# Designing a minibinder against a Bacillaceae DUF1878 family protein

Target sequence: MGTDRNETINFHLHLLLKIKEIDQYPFTKLIIEKELTQEEYRNLMQWTDCIHQEFLAQTEEGFLDVTPLLIKFVGMLHYKLEPKQTIEALKKEGYYPSLMEAFLKLPVLRNT

Starting binder: MSLSELLKEVIEEYIKDFEEAFYKEWRKRGKGFSEEEAKKMQSEYFEYIKNLSNEKLELIKGYFALKGEQFHYLVKKIEELLEERQ

The site covers a largely nonpolar target helix, Pro68 to Met76, and flanking loop residues including Asp65 and Tyr79. Binder helices 1 and 3 meet this helix, while helix 4 lies against target Tyr79.

All structures and changes in binding here are predictions, not measurements. Each mutant is made from and compared with the reference, the best design so far. Replacements are always in the binder.

## Along the target helix

What is the net effect of Ser4Asn/Leu7Ala/Leu66Arg on binding?

Result: A large predicted loss, with no reliable pose. In the reference, Ser4 hydrogen-bonds to target Asp65, Leu7 touches target Pro68 and Ile71, and Leu66 nestles among target Leu70, Ile71, Val74 and Val108. Burying a charge there is probably costly, but any of the replacements could contribute.

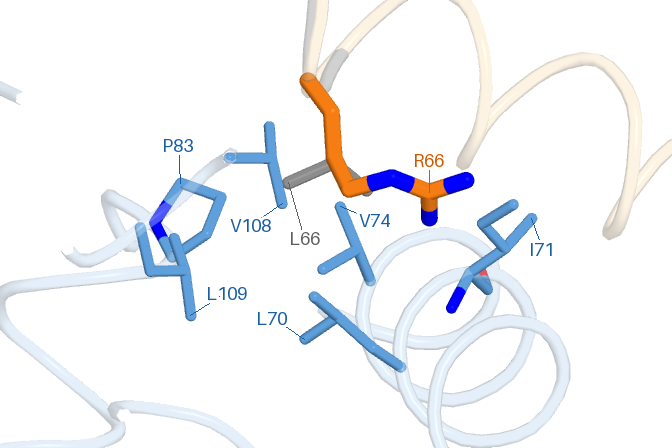
Leu66Arg overlaid on the reference pose, old side chain gray and new orange, with target residues including Leu70, Ile71 and Val74 in blue. In every panel, a dashed line is a polar contact in that particular model; the text counts only contacts that most of the models share.

True or false: Gly62Leu weakens predicted binding.

Result: True, severely. Binder Gly62, in helix 3, grazes target Ile71, Val74 and Gly75. Leucine yields no dependable pose, suggesting too little room between the helices.

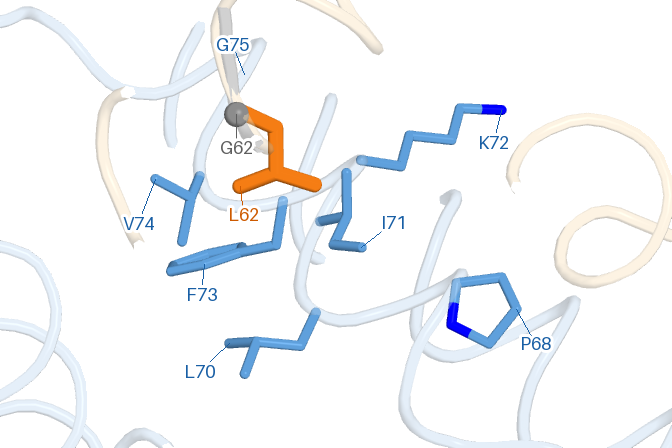
Gly62Leu overlaid on the reference pose near target Ile71, Val74 and Gly75.

Is Leu7Phe/Glu58Ile/Gly62Ala at least as good as the reference?

Result: No, its predicted binding falls far short. Ala62 presses on target Ile71 and Val74, Phe7 loses target Pro68, and Ile58 trades target Met76 for Gly75. Binder Leu3 and Ser4 also lose contacts, as though helix 1 were displaced.

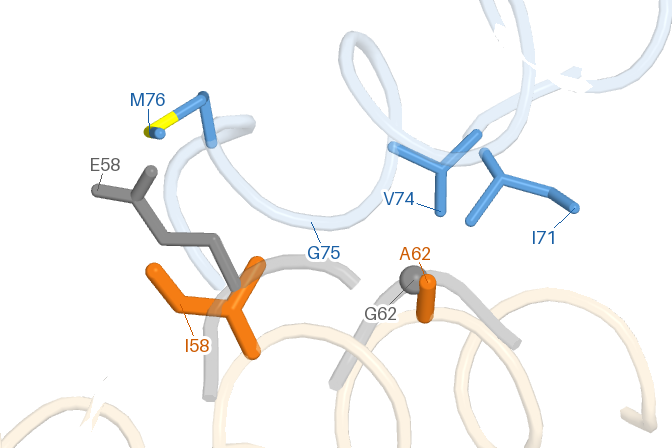
Gly62Ala and Glu58Ile with target Ile71, Val74, Gly75 and Met76.

What does Leu7Met/Glu58Asp/Glu83Gln do to binding overall?

Result: Essentially nothing, by prediction. Flexible, nonpolar Met7 keeps target Pro68 and Ile71, Asp58 meets target Gly75 instead of Met76, and Gln83 gives up only a glancing contact with target His78. The reference stays.

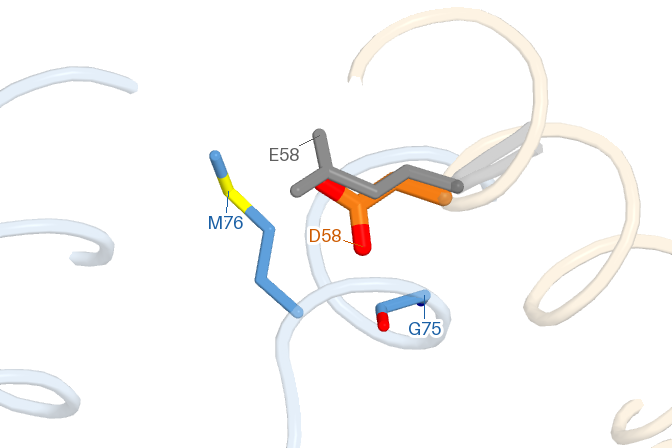
Glu58Asp with target Gly75 and Met76.

## The target's Tyr79 loop and neighboring helix

True or false: with Lys76Thr, the binder is expected to bind less well.

Result: False; predicted binding improves, and this becomes the reference. Lys76, in helix 4, rests on target Tyr79, whereas threonine makes no lasting contact. The contacts do not explain the gain.

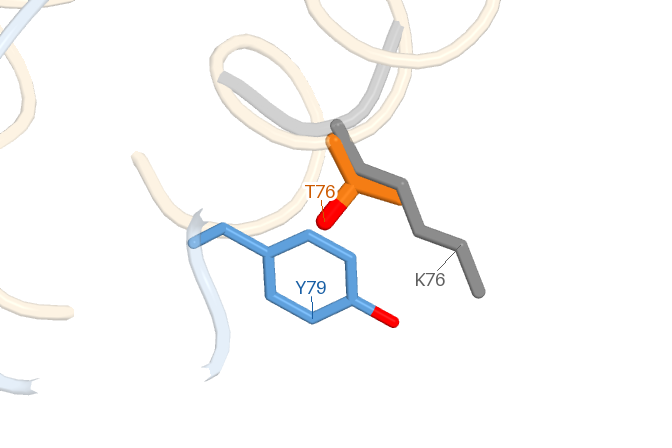
Lys76Thr with target Tyr79.

Does Leu3Val/Leu66Met/Glu83Asp clear the bar set by the reference?

Result: No, predicted binding is far weaker. Val3 keeps target Pro68, Leu69 and Lys72 and adds a backbone hydrogen bond to target Glu54, while Asp83 escapes the like charge of target Glu40. Met66, however, loses target Leu70 and Ile71, which may outweigh both.

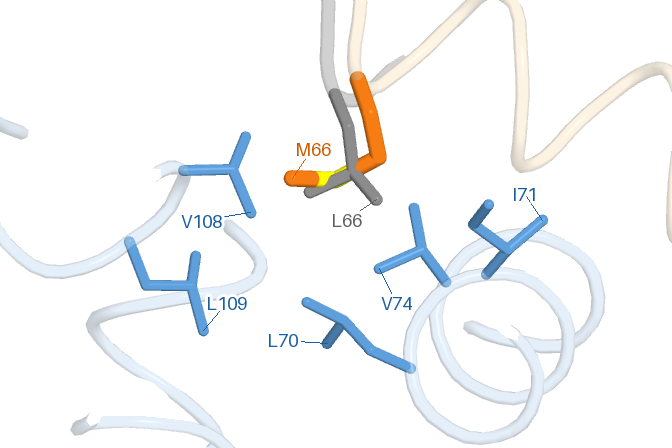
Leu66Met with target Leu70, Ile71, Val74 and Val108.

What is the net effect of Gly62Trp/Ala65Val/Glu79Tyr?

Result: A large predicted loss, without a trustworthy pose. In the reference, Ala65 skims target Val74 and Glu79 hydrogen-bonds to the backbone of target Tyr79. Given Gly62Leu, crowding by tryptophan is the likeliest cause.

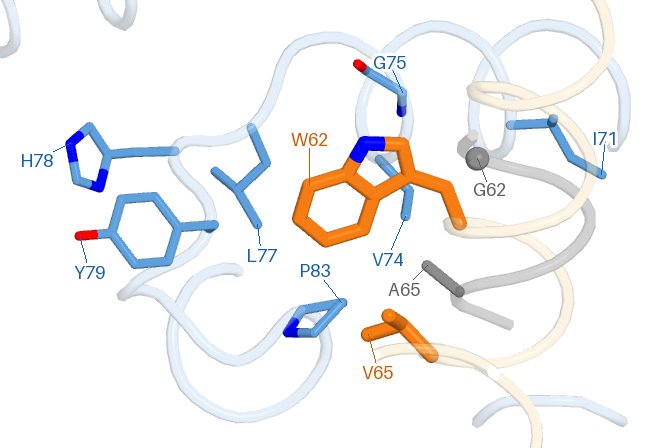
Gly62Trp and Ala65Val with target Ile71, Val74 and Gly75.

True or false: Leu7Trp lowers predicted affinity.

Result: True, it is modelled to bind less well. Tryptophan touches target Pro68 and Ile71 just as leucine does, and binder Leu59 gains target Ile71. Contacts leave the loss unexplained, though the broad ring may fit awkwardly.

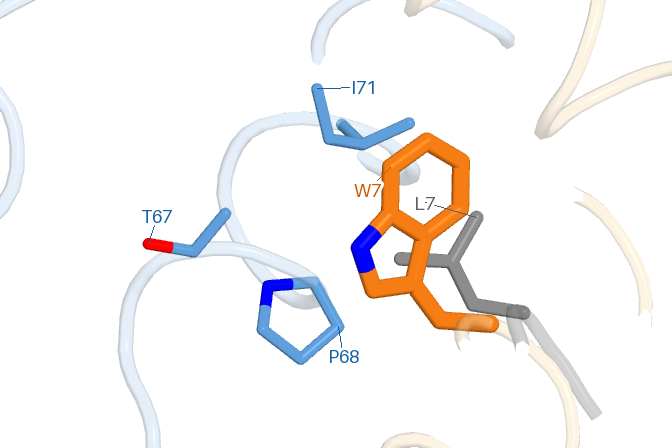
Leu7Trp with target Pro68 and Ile71.

Does Tyr63Val/Glu79Tyr/Glu83Tyr at least match the reference?

Result: Yes, it surpasses it in predicted binding and is carried forward. Val63, in helix 3, retains target Ile71. Binder Tyr79 exchanges glutamate's hydrogen bond for broader packing on target Leu77, His78 and Tyr79. Tyr83 removes a negative charge near target Glu40 and hydrogen-bonds to target Glu39. Binder Leu66 and Val75 gain target Pro83 and Tyr79, respectively. Added packing and reduced repulsion at position 83 may both help.

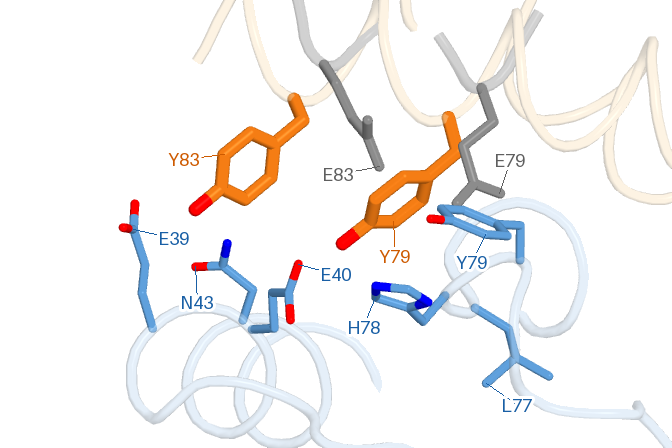
Glu79Tyr and Glu83Tyr with target Glu39, Glu40, His78 and Tyr79.

How does Glu58Ile/Thr76Lys/Tyr79His change binding overall?

Result: A predicted gain, making this the reference. Ile58 spans target Lys72, Gly75 and Met76, where glutamate reaches only Met76. Lys76 touches target Tyr79, as Thr76 does by this stage. His79 keeps target His78 and Tyr79 but not Leu77, and binder Tyr83 and Gln86 lose hydrogen bonds to target Glu39. Wider nonpolar packing at 58 may compensate, though it is not tested alone.

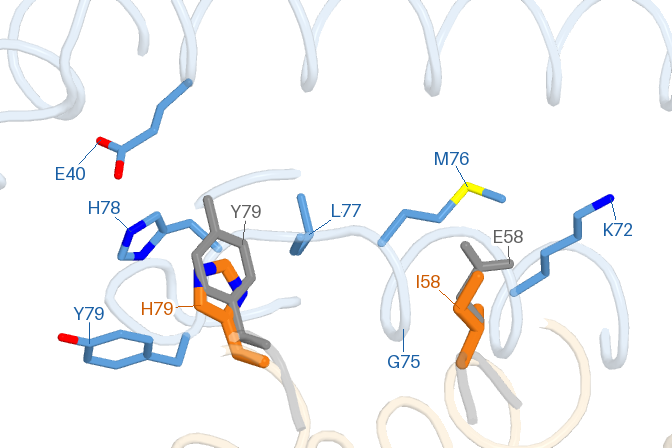
Tyr79His and Glu58Ile with target Lys72, Met76, His78 and Tyr79.

## Around target Val74 and Gly75

True or false: Ala65Phe weakens predicted binding.

Result: False; it is expected to bind about as well, and the reference stays. Alanine only brushes target Val74 and Pro83, while phenylalanine covers both plus target Tyr79. Binder Leu66 loses target Pro83, perhaps cancelling the benefit.

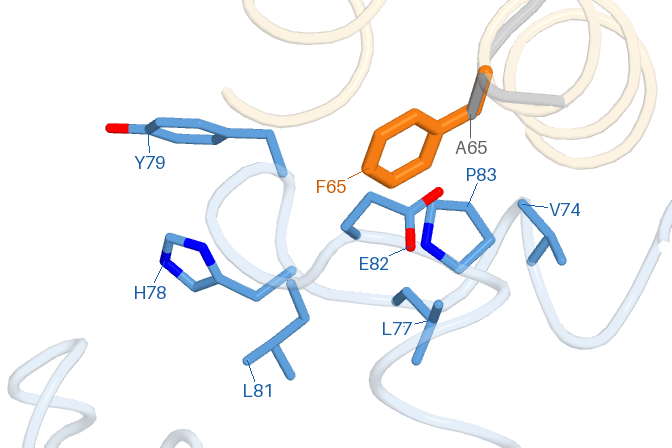
Ala65Phe with target Val74, Tyr79 and Pro83.

Is Lys61Val at least as good as the reference?

Result: No, predicted binding falls far short. Lys61, in helix 3, hydrogen-bonds to the backbone of target Gly75 and Leu77. Valine still touches Gly75, but its side chain cannot donate these bonds, which probably explains the loss. Binder His79 also loses target His78.

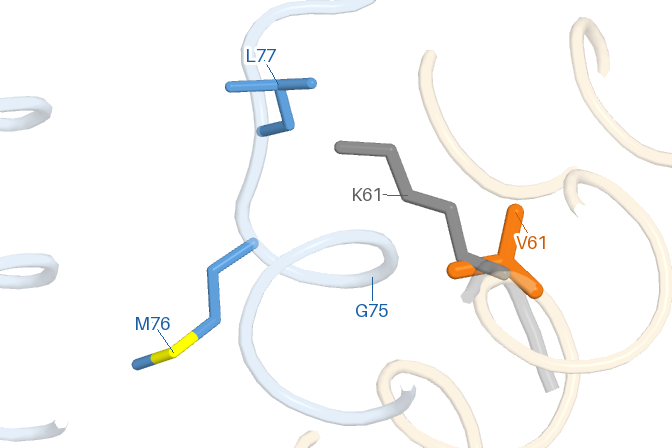
Lys61Val with target Gly75, Met76 and Leu77.

What is the net effect of Leu7Gly/Leu59Ala/Ala65Leu?

Result: A large predicted loss. Gly7 gives up target Pro68 and Ile71, and Ala59 gives up target Lys72. Binder Ser4 loses its hydrogen bond, and Leu66 loses target Ile71. Firmer contact of Leu65 with target Val74 and Pro83 apparently cannot compensate.

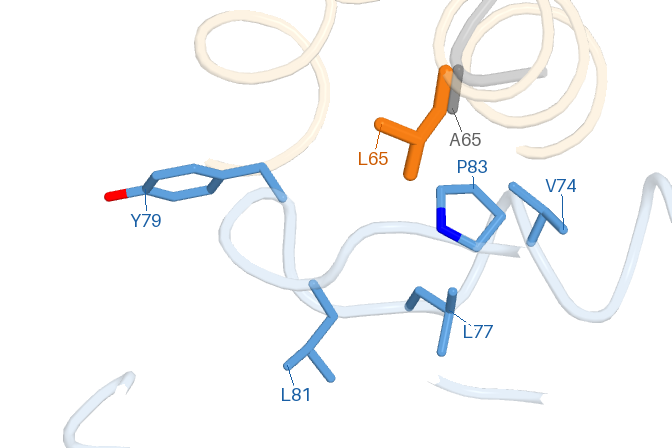
Ala65Leu with target Val74 and Pro83.

True or false: with Gly62Tyr, the binder is expected to bind less well.

Result: True, by a wide margin. Tyrosine lies against target Leu70, Ile71 and Val74, but binder Leu3 loses target Leu69 and Lys72, and Ser4 loses target Asp65. The ring seems to push helix 1 out of position.

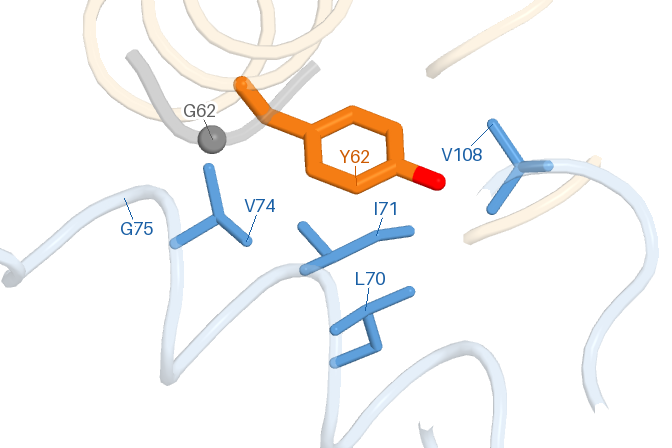
Gly62Tyr with target Leu70, Ile71 and Val74.

Does Leu7Phe/Ala65Lys/Leu66Lys measure up to the reference?

Result: No, predicted binding is far weaker, and no convincing pose emerges. Both lysines replace residues facing nonpolar target Val74 and Pro83, where charge is probably unwelcome. Phe7 may also contribute.

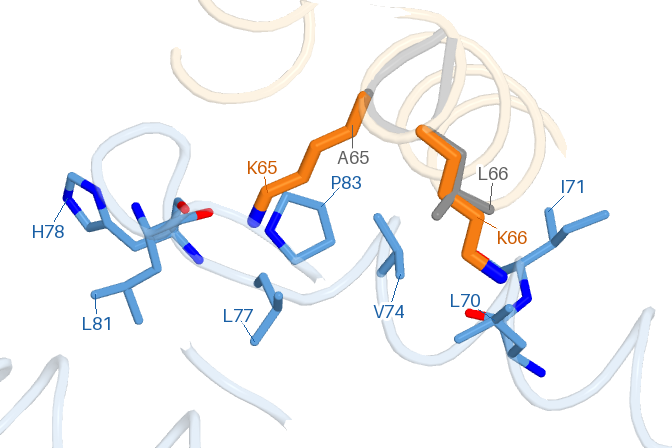
Leu66Lys and Ala65Lys overlaid on the reference pose near target Leu70, Val74 and Pro83.

What does Leu3Val/Lys61Ile/Gly62Ser do to binding overall?

Result: It brings a large predicted loss and an uncertain pose. Val3 shortens a side chain facing target Pro68, Leu69 and Lys72. Ile61 cannot make lysine's hydrogen bonds and Ser62 adds bulk in a tight spot, both plausible causes.

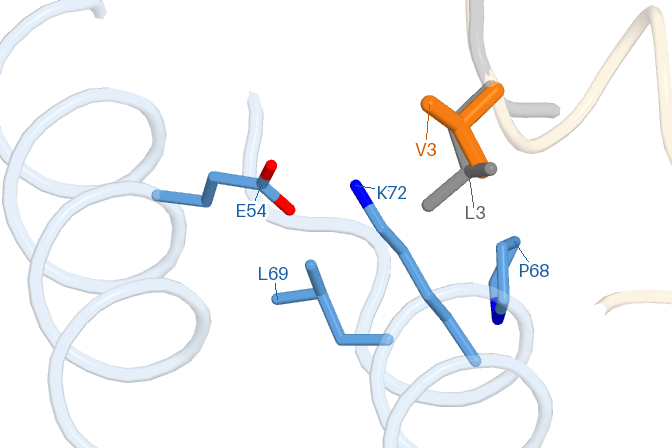
Leu3Val overlaid on the reference pose near target Glu54, Pro68, Leu69 and Lys72.

## Polar contacts and the rim

True or false: Lys76Glu lowers predicted affinity.

Result: False; it is modelled to bind about equally well, so Lys76 stays. Both side chains rest on target Tyr79, suggesting that charge matters little here.

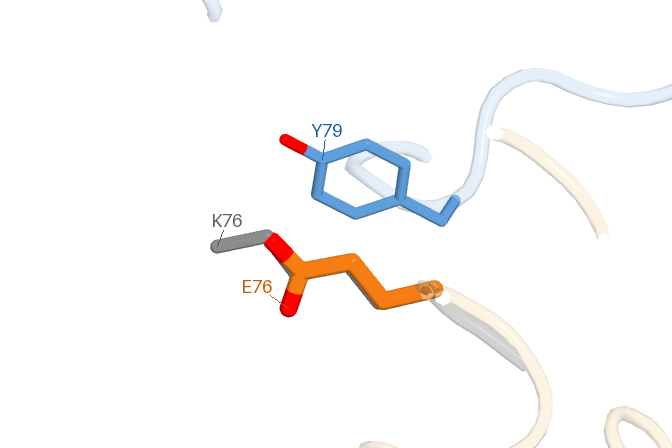
Lys76Glu with target Tyr79.

Does Ser4Tyr/Ile58Ser/Lys61Tyr at least match the reference?

Result: No, predicted binding falls far below it. Tyr4 loses the hydrogen bond to target Asp65, and Ser58 merely grazes target Ile71 and Gly75. Tyr61 adds packing and bonds to the backbone of target Leu77 and Tyr79, but no longer Gly75. Its own effect cannot be separated from those losses.

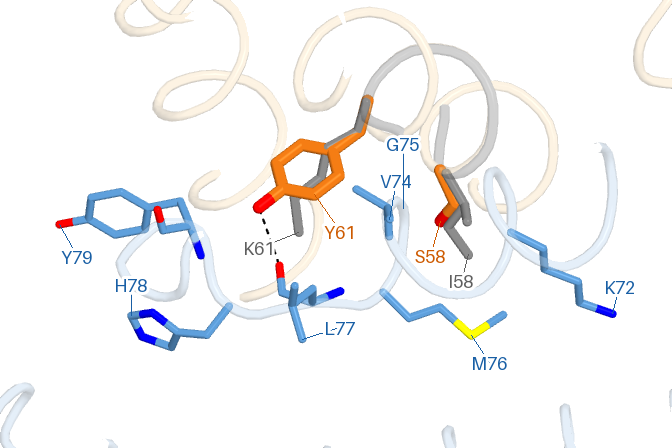
Lys61Tyr and Ile58Ser with target Gly75, Met76, Leu77 and Tyr79.

What is the net effect of Glu69Arg?

Result: No appreciable predicted effect, and the reference stays. Neither side chain at this binder loop position holds a persistent target contact.

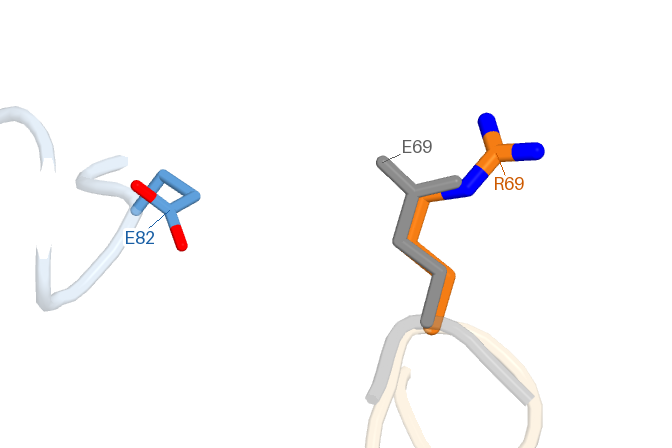
Glu69Arg with target Glu82.

## The whole interface

The best design is the Glu58Ile/Thr76Lys/Tyr79His mutant, predicted to bind far better than the start, with a confidently modelled interface. With Lys76 restored, it differs from the start by Glu58Ile/Tyr63Val/Glu79His/Glu83Tyr.

Its sequence: MSLSELLKEVIEEYIKDFEEAFYKEWRKRGKGFSEEEAKKMQSEYFEYIKNLSNEKLILIKGVFALKGEQFHYLVKKIHELLYERQ

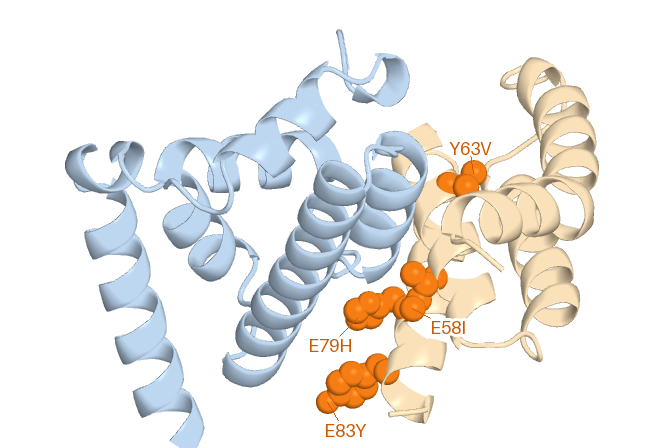
The final complex, target pale blue and binder pale orange, with side chains that differ from the start as orange spheres.

The predictions favor medium-sized nonpolar side chains along the target helix: binder Leu3, Leu7, Ile58, Leu59, Val63 and Leu66, though most are tested only in combination. They favor glycine at 62, where the helices approach closely, Lys61 for bonding to the backbone of target Gly75 and Leu77, and Ser4 for target Asp65. Binder His72, Val75, Lys76 and His79 surround target Tyr79, while binder positions 65, 69 and 76 allow some variation.

In the binder, the predictions argue against added bulk at 62, tryptophan at 7 and losing Lys61's hydrogen bonds. Combined replacements also suggest avoiding positive charge at 66 and very small residues at 7, 58 and 59.